Designing a minibinder for an archaeal MoaD/ThiS protein

A surface that mixes greasy side chains with acidic ones sets a binder two competing tasks. It has to cover the nonpolar groups while leaving each charge access to water or a polar partner. The site here, on a MoaD/ThiS family protein from a Thermoplasmatales archaeon, poses this problem with isoleucines, valines and prolines set among acidic loops.

The target sequence is: MQVAVRILRTNEVKTINLRNDATIIDLLDKLGFKPDTVIVTNGETPIPVDDQVKDNKELTIIQVSSGG

The starting design is a helical minibinder of 87 residues: SEEFAKRILRLFFKLIAKSKNLGITLKAYKGFARMQRNNLSVLQSGKEDAEAALKELEKKDSPKAEEAKKVVREFIELLEKLIKKAQ

Computed backbone of the complex, before any changes:
Amino acid sequence: MQVAVRILRTNEVKTINLRNDATIIDLLDKLGFKPDTVIVTNGETPIPVDDQVKDNKELTIIQVSSGG
Amino acid sequence: SEEFAKRILRLFFKLIAKSKNLGITLKAYKGFARMQRNNLSVLQSGKEDAEAALKELEKKDSPKAEEAKKVVREFIELLEKLIKKAQ
């Protein structure tokens, strides 16, 4: 399964290959994000980190915890 | 911006209804709330939204609603502490 992921802070889009039963946590691990520091959305809809990744839709990662 | 920060906090209450692992979600939003420690308007808006969400959850009688209420209550406690420090 291929998933397009937009990193909101940089506006960079990455394409990630995942197994068909991967969760959002698995996606975040491949990207190097801790799940307790981000929000994942599809458009304006937040997606729980324990949901399975579905469809080849663009997801957005919003960092909500920073050292700043 | 304050409007952006208020919108991010509102997403928490949409996500609570959908998420099975509320602990991870709570940690992320607690971190965000601490980033807003100098923004009294954002903290007060977040508390108002949290209290409204709690009242809606109190109308439900399910194990999911009980877990969600505990998570929202914990978030309110953090917001109350941050509001006191910002005043």

All structures and outcomes here are computed predictions, plausible but untested by experiment. Each candidate is made from the baseline, meaning the best design so far, and is compared with it.

Candidate 1. Once phenylalanine 32 in the binder's second helix is changed to arginine, binding is expected to fall sharply. Phe32 rests against the target's Val64, and with arginine there the model finds no reliable placement for the binder. A charge is probably a poor cover for this nonpolar spot.

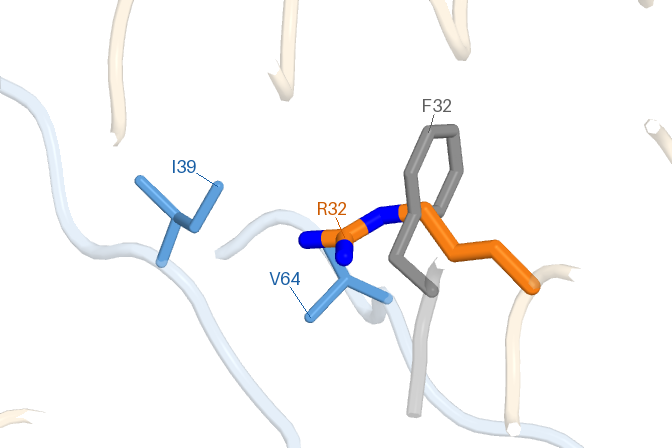
Phenylalanine 32 to arginine, laid onto the earlier pose, with the old side chain gray, the new one orange and the target's Ile39 and Val64 blue. Only one of the repeated predictions is pictured each time, with dashes for its possible hydrogen bonds; the text goes by what most predictions agree on, which may be fewer bonds.

Candidate 2. The complex bearing phenylalanine 32 to glutamate is likely far looser than the baseline. Again the ring that meets the target's Val64 is gone, and no dependable pose emerges. Since both charges fare badly, the likely cause is lost hydrophobic packing.

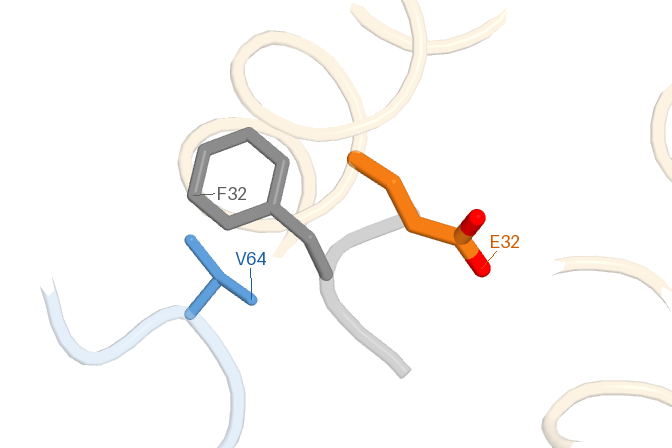
Phenylalanine 32 to glutamate, laid onto the earlier pose beside the target's Val64.

Candidate 3. Alanine 28 to arginine, also in the second helix, produces looser predicted binding. Ala28 sits against the target's Asp36, and their backbones share a hydrogen bond. Arginine might seem a natural partner for that acid, but the binder's placement becomes uncertain, perhaps because the long side chain lacks room.

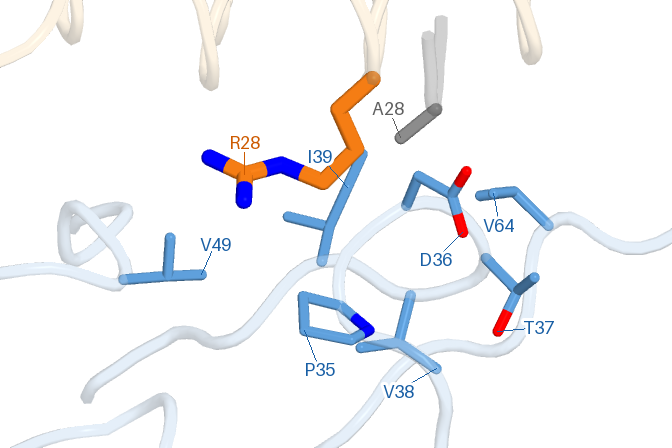
Alanine 28 to arginine, with target residues including Asp36, Ile39 and Val64.

Candidate 4. With lysine 18 changed to tyrosine in the first helix, binding is expected to stay about level, so the baseline stands. Lys18 only grazes the target's Thr45, Pro46 and Pro48, and tyrosine finds no lasting partner. Elsewhere, binder Arg7 gains a salt bridge to target Glu44 and binder Phe32 reaches target Ile62, without evident benefit.

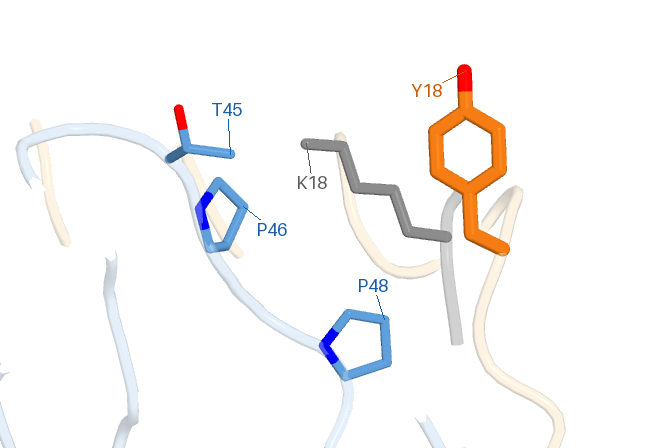
Lysine 18 to tyrosine near the target's Thr45, Pro46 and Pro48.

Candidate 5. The complex bearing leucine 15 to aspartate, in the first helix, is likely far tighter, and this becomes the baseline. Leu15 lies against the target's Pro46, Ile47 and Pro48, whereas aspartate holds no consistent contact. The binder shifts, bringing its Phe4 onto target Glu44 and Ile62 and its Arg7 onto Glu44. Its Lys20 loses a backbone hydrogen bond to target Asp50, and its Ile24 leaves target Val49. Leucine, despite its contacts, may hold the helix in a less favorable position.

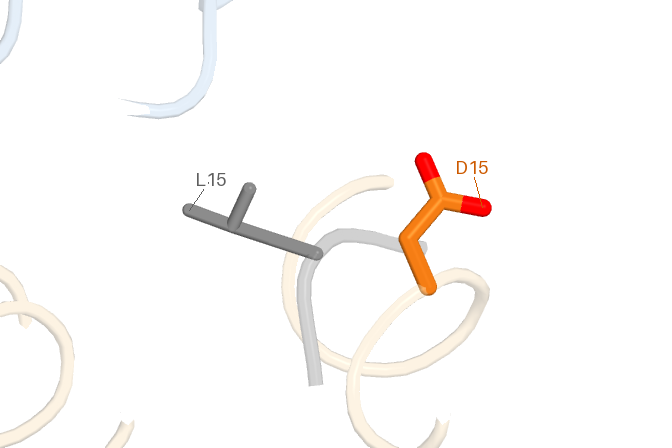
Leucine 15 to aspartate, with the old binder laid onto the new pose and no target residue close enough to draw.

Candidate 6. Once alanine 28 becomes glycine, binding is expected to drop far below the new baseline. The backbone hydrogen bond to target Asp36 disappears, and glycine merely brushes that residue and the target's Val38, Ile39 and Val64. New backbone hydrogen bonds from binder Lys20 and Asn21 to target Asp50 do not compensate. Alanine's methyl group probably both fills space and steadies the helix.

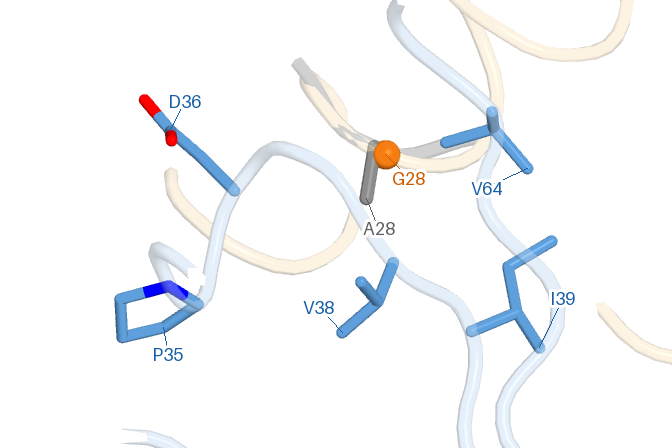
Alanine 28 to glycine, with target residues including Asp36, Val38 and Ile39.

Candidate 7. Arginine 7 to lysine, in the first helix, produces roughly equivalent predicted binding and is not kept. Arginine leans on the target's Glu44, while lysine forms a salt bridge with it. Either long, positive side chain seems to suit this acid.

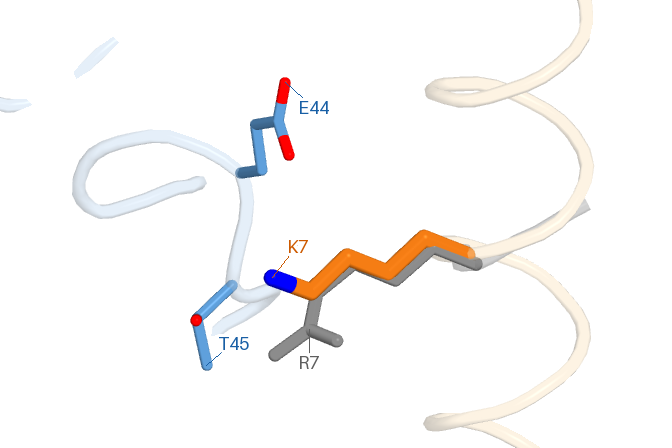
Arginine 7 to lysine beside the target's Glu44 and Thr45.

Candidate 8. With tyrosine 29 changed to aspartate in the second helix, the complex is likely much looser. Tyr29 covers Ile39 on a target strand, and the mutant has no convincing bound arrangement. A short acid presumably cannot replace an aromatic ring against this greasy side chain.

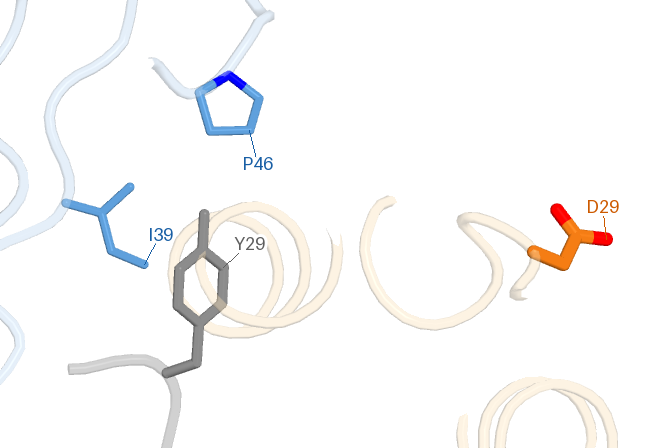
Tyrosine 29 to aspartate, laid onto the earlier pose near the target's Ile39 and Pro46.

Candidate 9. Alanine 28 to tyrosine produces far looser predicted binding. Where alanine allows a backbone hydrogen bond with target Asp36, tyrosine leaves the model unable to seat the binder reliably. The ring is probably too large for a place where the chains approach so closely.

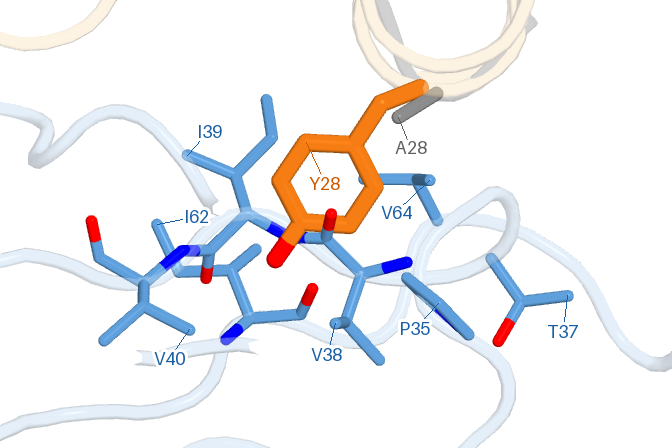
Alanine 28 to tyrosine, laid onto the earlier pose among target residues including Val38, Ile39, Ile62 and Val64.

Candidate 10. When glycine 31 in the second helix becomes alanine, binding is expected to decrease greatly. Glycine skims the target's Val64, and alanine presses against it, while binder Leu11 loses contact with target Thr45. The added methyl may act as a wedge, though these modest contact changes do not fully explain so large a loss.

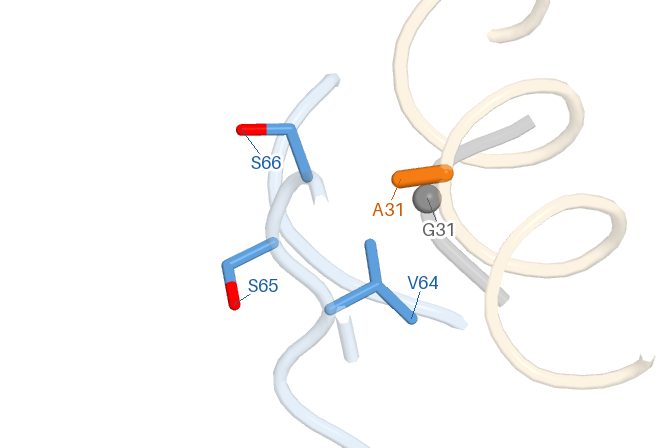
Glycine 31 to alanine beside the target's Val64, Ser65 and Ser66.

Candidate 11. The complex bearing asparagine 21 to aspartate, in the loop between the first two helices, is likely about as tight as the baseline, which stays. The residue trades packing against target Val49 for a backbone hydrogen bond to target Asp50. Contacts along the first helix also rearrange, and the gains and losses appear to cancel.

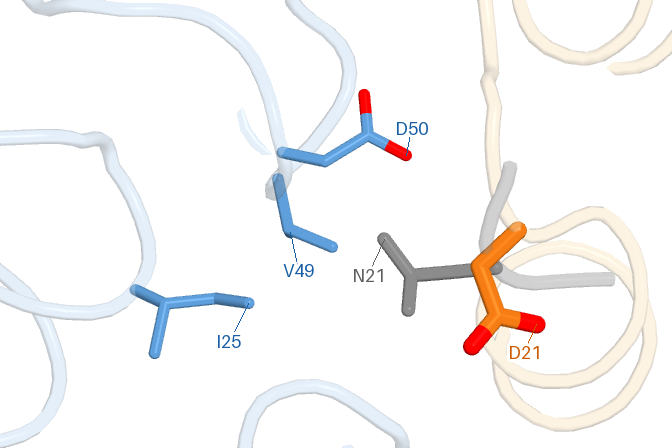
Asparagine 21 to aspartate near the target's Ile25, Val49 and Asp50.

Candidate 12. Aspartate 15 to leucine, asparagine 21 to tyrosine and alanine 52 to lysine together produce looser predicted binding. Leu15 returns to the target's Pro46, Ile47 and Pro48, Tyr21 lies against target Val49 and Asp50, and position 52 in the third helix stays out of the interface. Meanwhile the binder's Ile8, Leu11 and Lys20 lose their respective contacts with target Pro46, Thr45 and Asp50. No single mutation can be blamed from this combination.

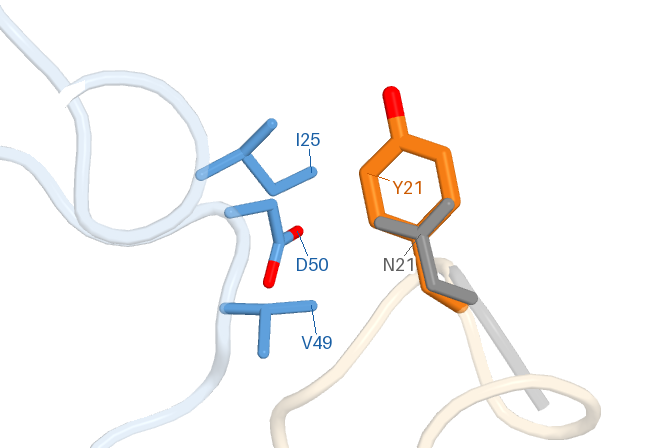
Asparagine 21 to tyrosine near the target's Ile25, Val49 and Asp50.

Candidate 13. With asparagine 21 changed to serine, binding is expected to decrease. Asn21 rests on the target's Val49, but serine makes only glancing contact with it and with target Ile25 and Asp50. Since aspartate is tolerated here, serine may simply be too short.

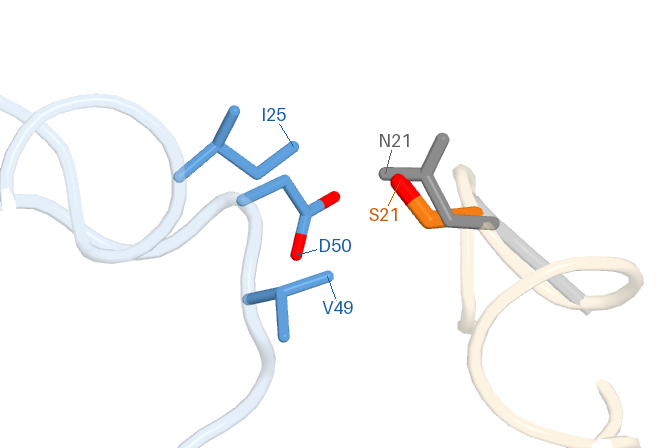
Asparagine 21 to serine near the target's Ile25, Val49 and Asp50.

Candidate 14. The complex bearing leucine 11 to glutamate, tyrosine 29 to glycine and glycine 31 to arginine is likely far looser. In the baseline, Leu11 meets target Thr45 and Pro46, Tyr29 covers target Ile39, and Gly31 lies near target Val64. The mutant yields no trustworthy pose. Earlier candidates make positions 29 and 31 suspects, but the effects cannot be separated.

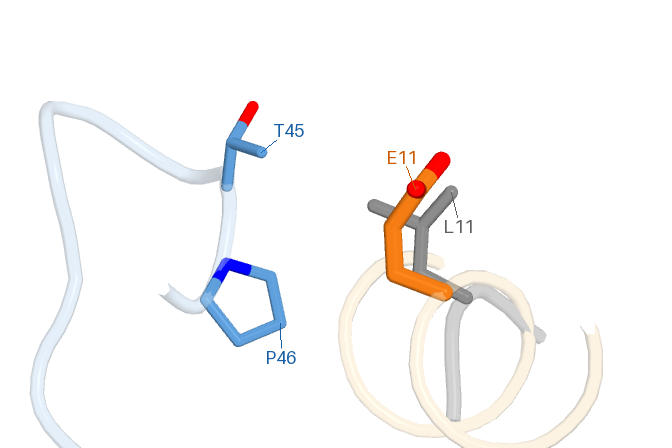
Leucine 11 to glutamate beside the target's Thr45 and Pro46.

Candidate 15. Phenylalanine 13 to leucine, in the first helix, produces tighter predicted binding and joins Asp15 in the baseline. Neither side chain has a regular target partner. However, binder Phe4 moves from target Glu44 and Ile62 to target Leu8, binder Ile8 and Lys14 reach target Ile62 and Pro46 respectively, and binder Arg7 leaves Glu44. The benefit seems indirect, perhaps arising from how the helix settles within the binder.

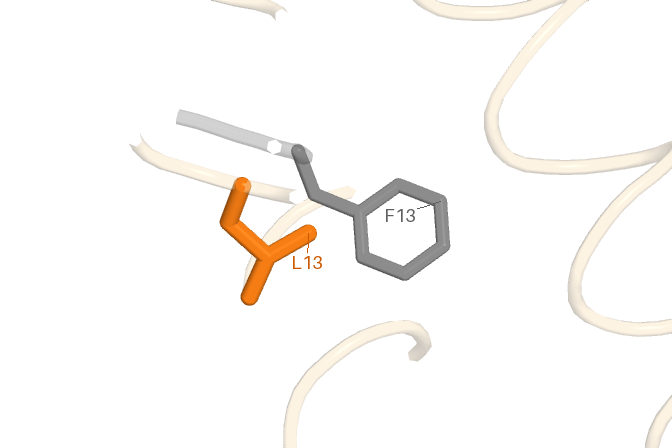
Phenylalanine 13 to leucine, with no target residue close enough to draw.

Candidate 16. Once aspartate 15 alone is changed back to leucine, binding is expected to fall steeply. In this baseline Asp15 touches target Pro46. Leucine meets target Pro48 instead, while binder Lys18 loses both its contact there and its hydrogen bond to the Pro46 backbone. Binder Lys20 also leaves target Asp50. This supports the idea that leucine obstructs its neighbors.

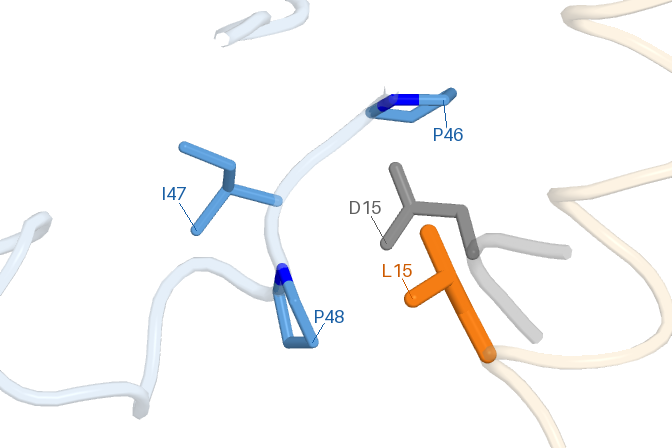
Aspartate 15 to leucine beside the target's Pro46, Ile47 and Pro48.

Candidate 17. With leucine 11 changed to glycine in the first helix, the complex is likely tighter, and the mutation is carried forward. Leucine sits on target Pro46, which glycine hardly reaches. The contact changes of candidate 15 reverse, returning binder Phe4 to target Glu44 and Ile62, and binder Arg7 to Glu44. Since both directions accompany a predicted gain, these contacts alone explain little. Less bulk may let the helix fit the target loop more comfortably.

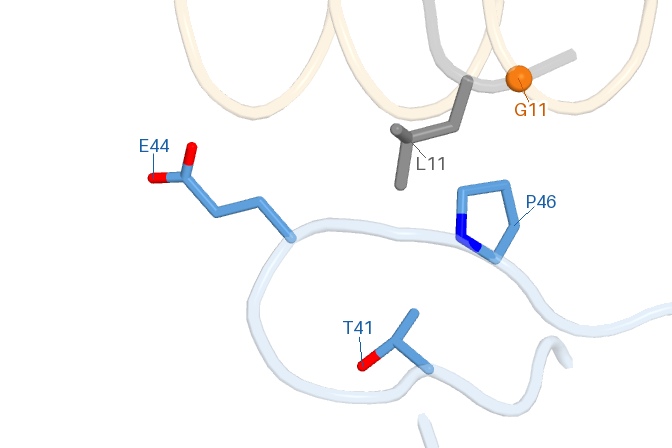
Leucine 11 to glycine near the target's Thr41, Glu44 and Pro46.

Candidate 18. Aspartate 15 to glycine, glycine 23 to arginine and lysine 69 to arginine together produce tighter predicted binding, and all enter the baseline. Asp15 has no stable contact beforehand, and Gly15 just brushes target Pro48. Positions 23 and 69, in the second and fourth helices, make no lasting target contact before or after. Binder Lys14 and Lys18 settle onto Pro48, and binder Ile24 regains target Val49, while some contacts with target Ile62 and Asp50 are lost. Extra room at position 15 could help, but so could either arginine.

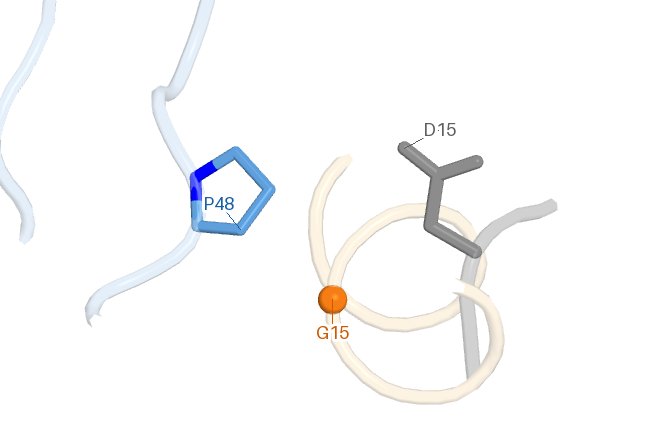
Aspartate 15 to glycine near the target's Pro48, with the old binder laid onto the new pose.

Candidate 19. When alanine 28 becomes valine, binding is expected to decrease. Valine touches the target from Asp36 through Ile39, as well as Val64, but the backbone hydrogen bond to Asp36 is lost, and binder Ile24 leaves target Val49. The branched side chain probably props the backbones apart.

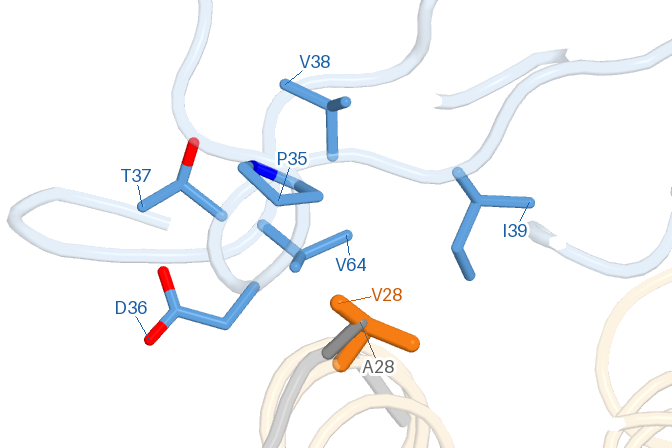
Alanine 28 to valine, with target residues including Asp36, Thr37, Val38, Ile39 and Val64.

The best design overall is candidate 18, predicted to bind far more tightly than the start. It carries leucine 11 to glycine, phenylalanine 13 to leucine, leucine 15 to glycine, glycine 23 to arginine and lysine 69 to arginine.

Its sequence is: SEEFAKRILRGFLKGIAKSKNLRITLKAYKGFARMQRNNLSVLQSGKEDAEAALKELEKKDSPKAEEARKVVREFIELLEKLIKKAQ

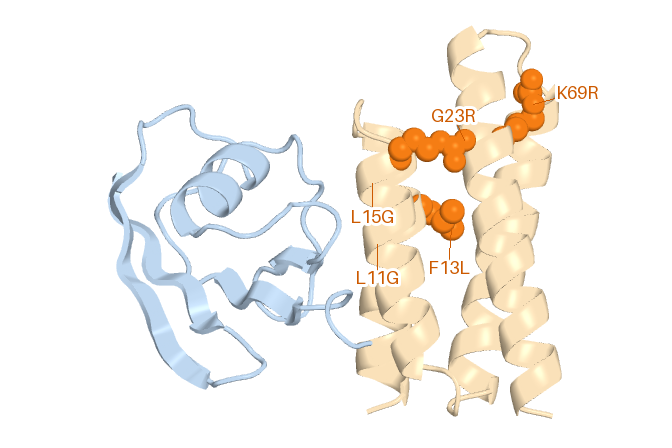
The final complex, with the target pale blue, the binder pale orange and the side chains that differ from the start as orange spheres.

For this target, the predictions favor a second helix that covers the nonpolar patch. The binder's Tyr29 and Phe32 meet target Ile39, its Phe32 and Met35 meet target Val64, and its Ile24 lies against target Pro35, Asp36 and Val49. Aromatic rings at 29 and 32 fare far better than the charges tried. Beside them the fit appears close: glycine is preferred to alanine at 31, and alanine at 28, with its backbone bond to target Asp36, beats both smaller and larger replacements.

Around this patch, the modelled interface gives the target's acids polar partners. Binder Arg7 and Lys27 form salt bridges with target Glu44 and Asp36 respectively, and lysine serves about equally at 7. The binder's Ser19, Lys20 backbone and Asn21 hydrogen bond to target Asp50, with asparagine or aspartate favored over serine at 21.

Along the first helix, binder Ile8 covers target Ile39, Pro46 and Ile62, while binder Lys14 and Lys18 rest on target Pro48. Here the predictions favor small residues over leucine at 11 and 15, and leucine over phenylalanine at 13, outside the interface. Above all, they argue against placing charge on the nonpolar patch or adding bulk where the two proteins already lie close.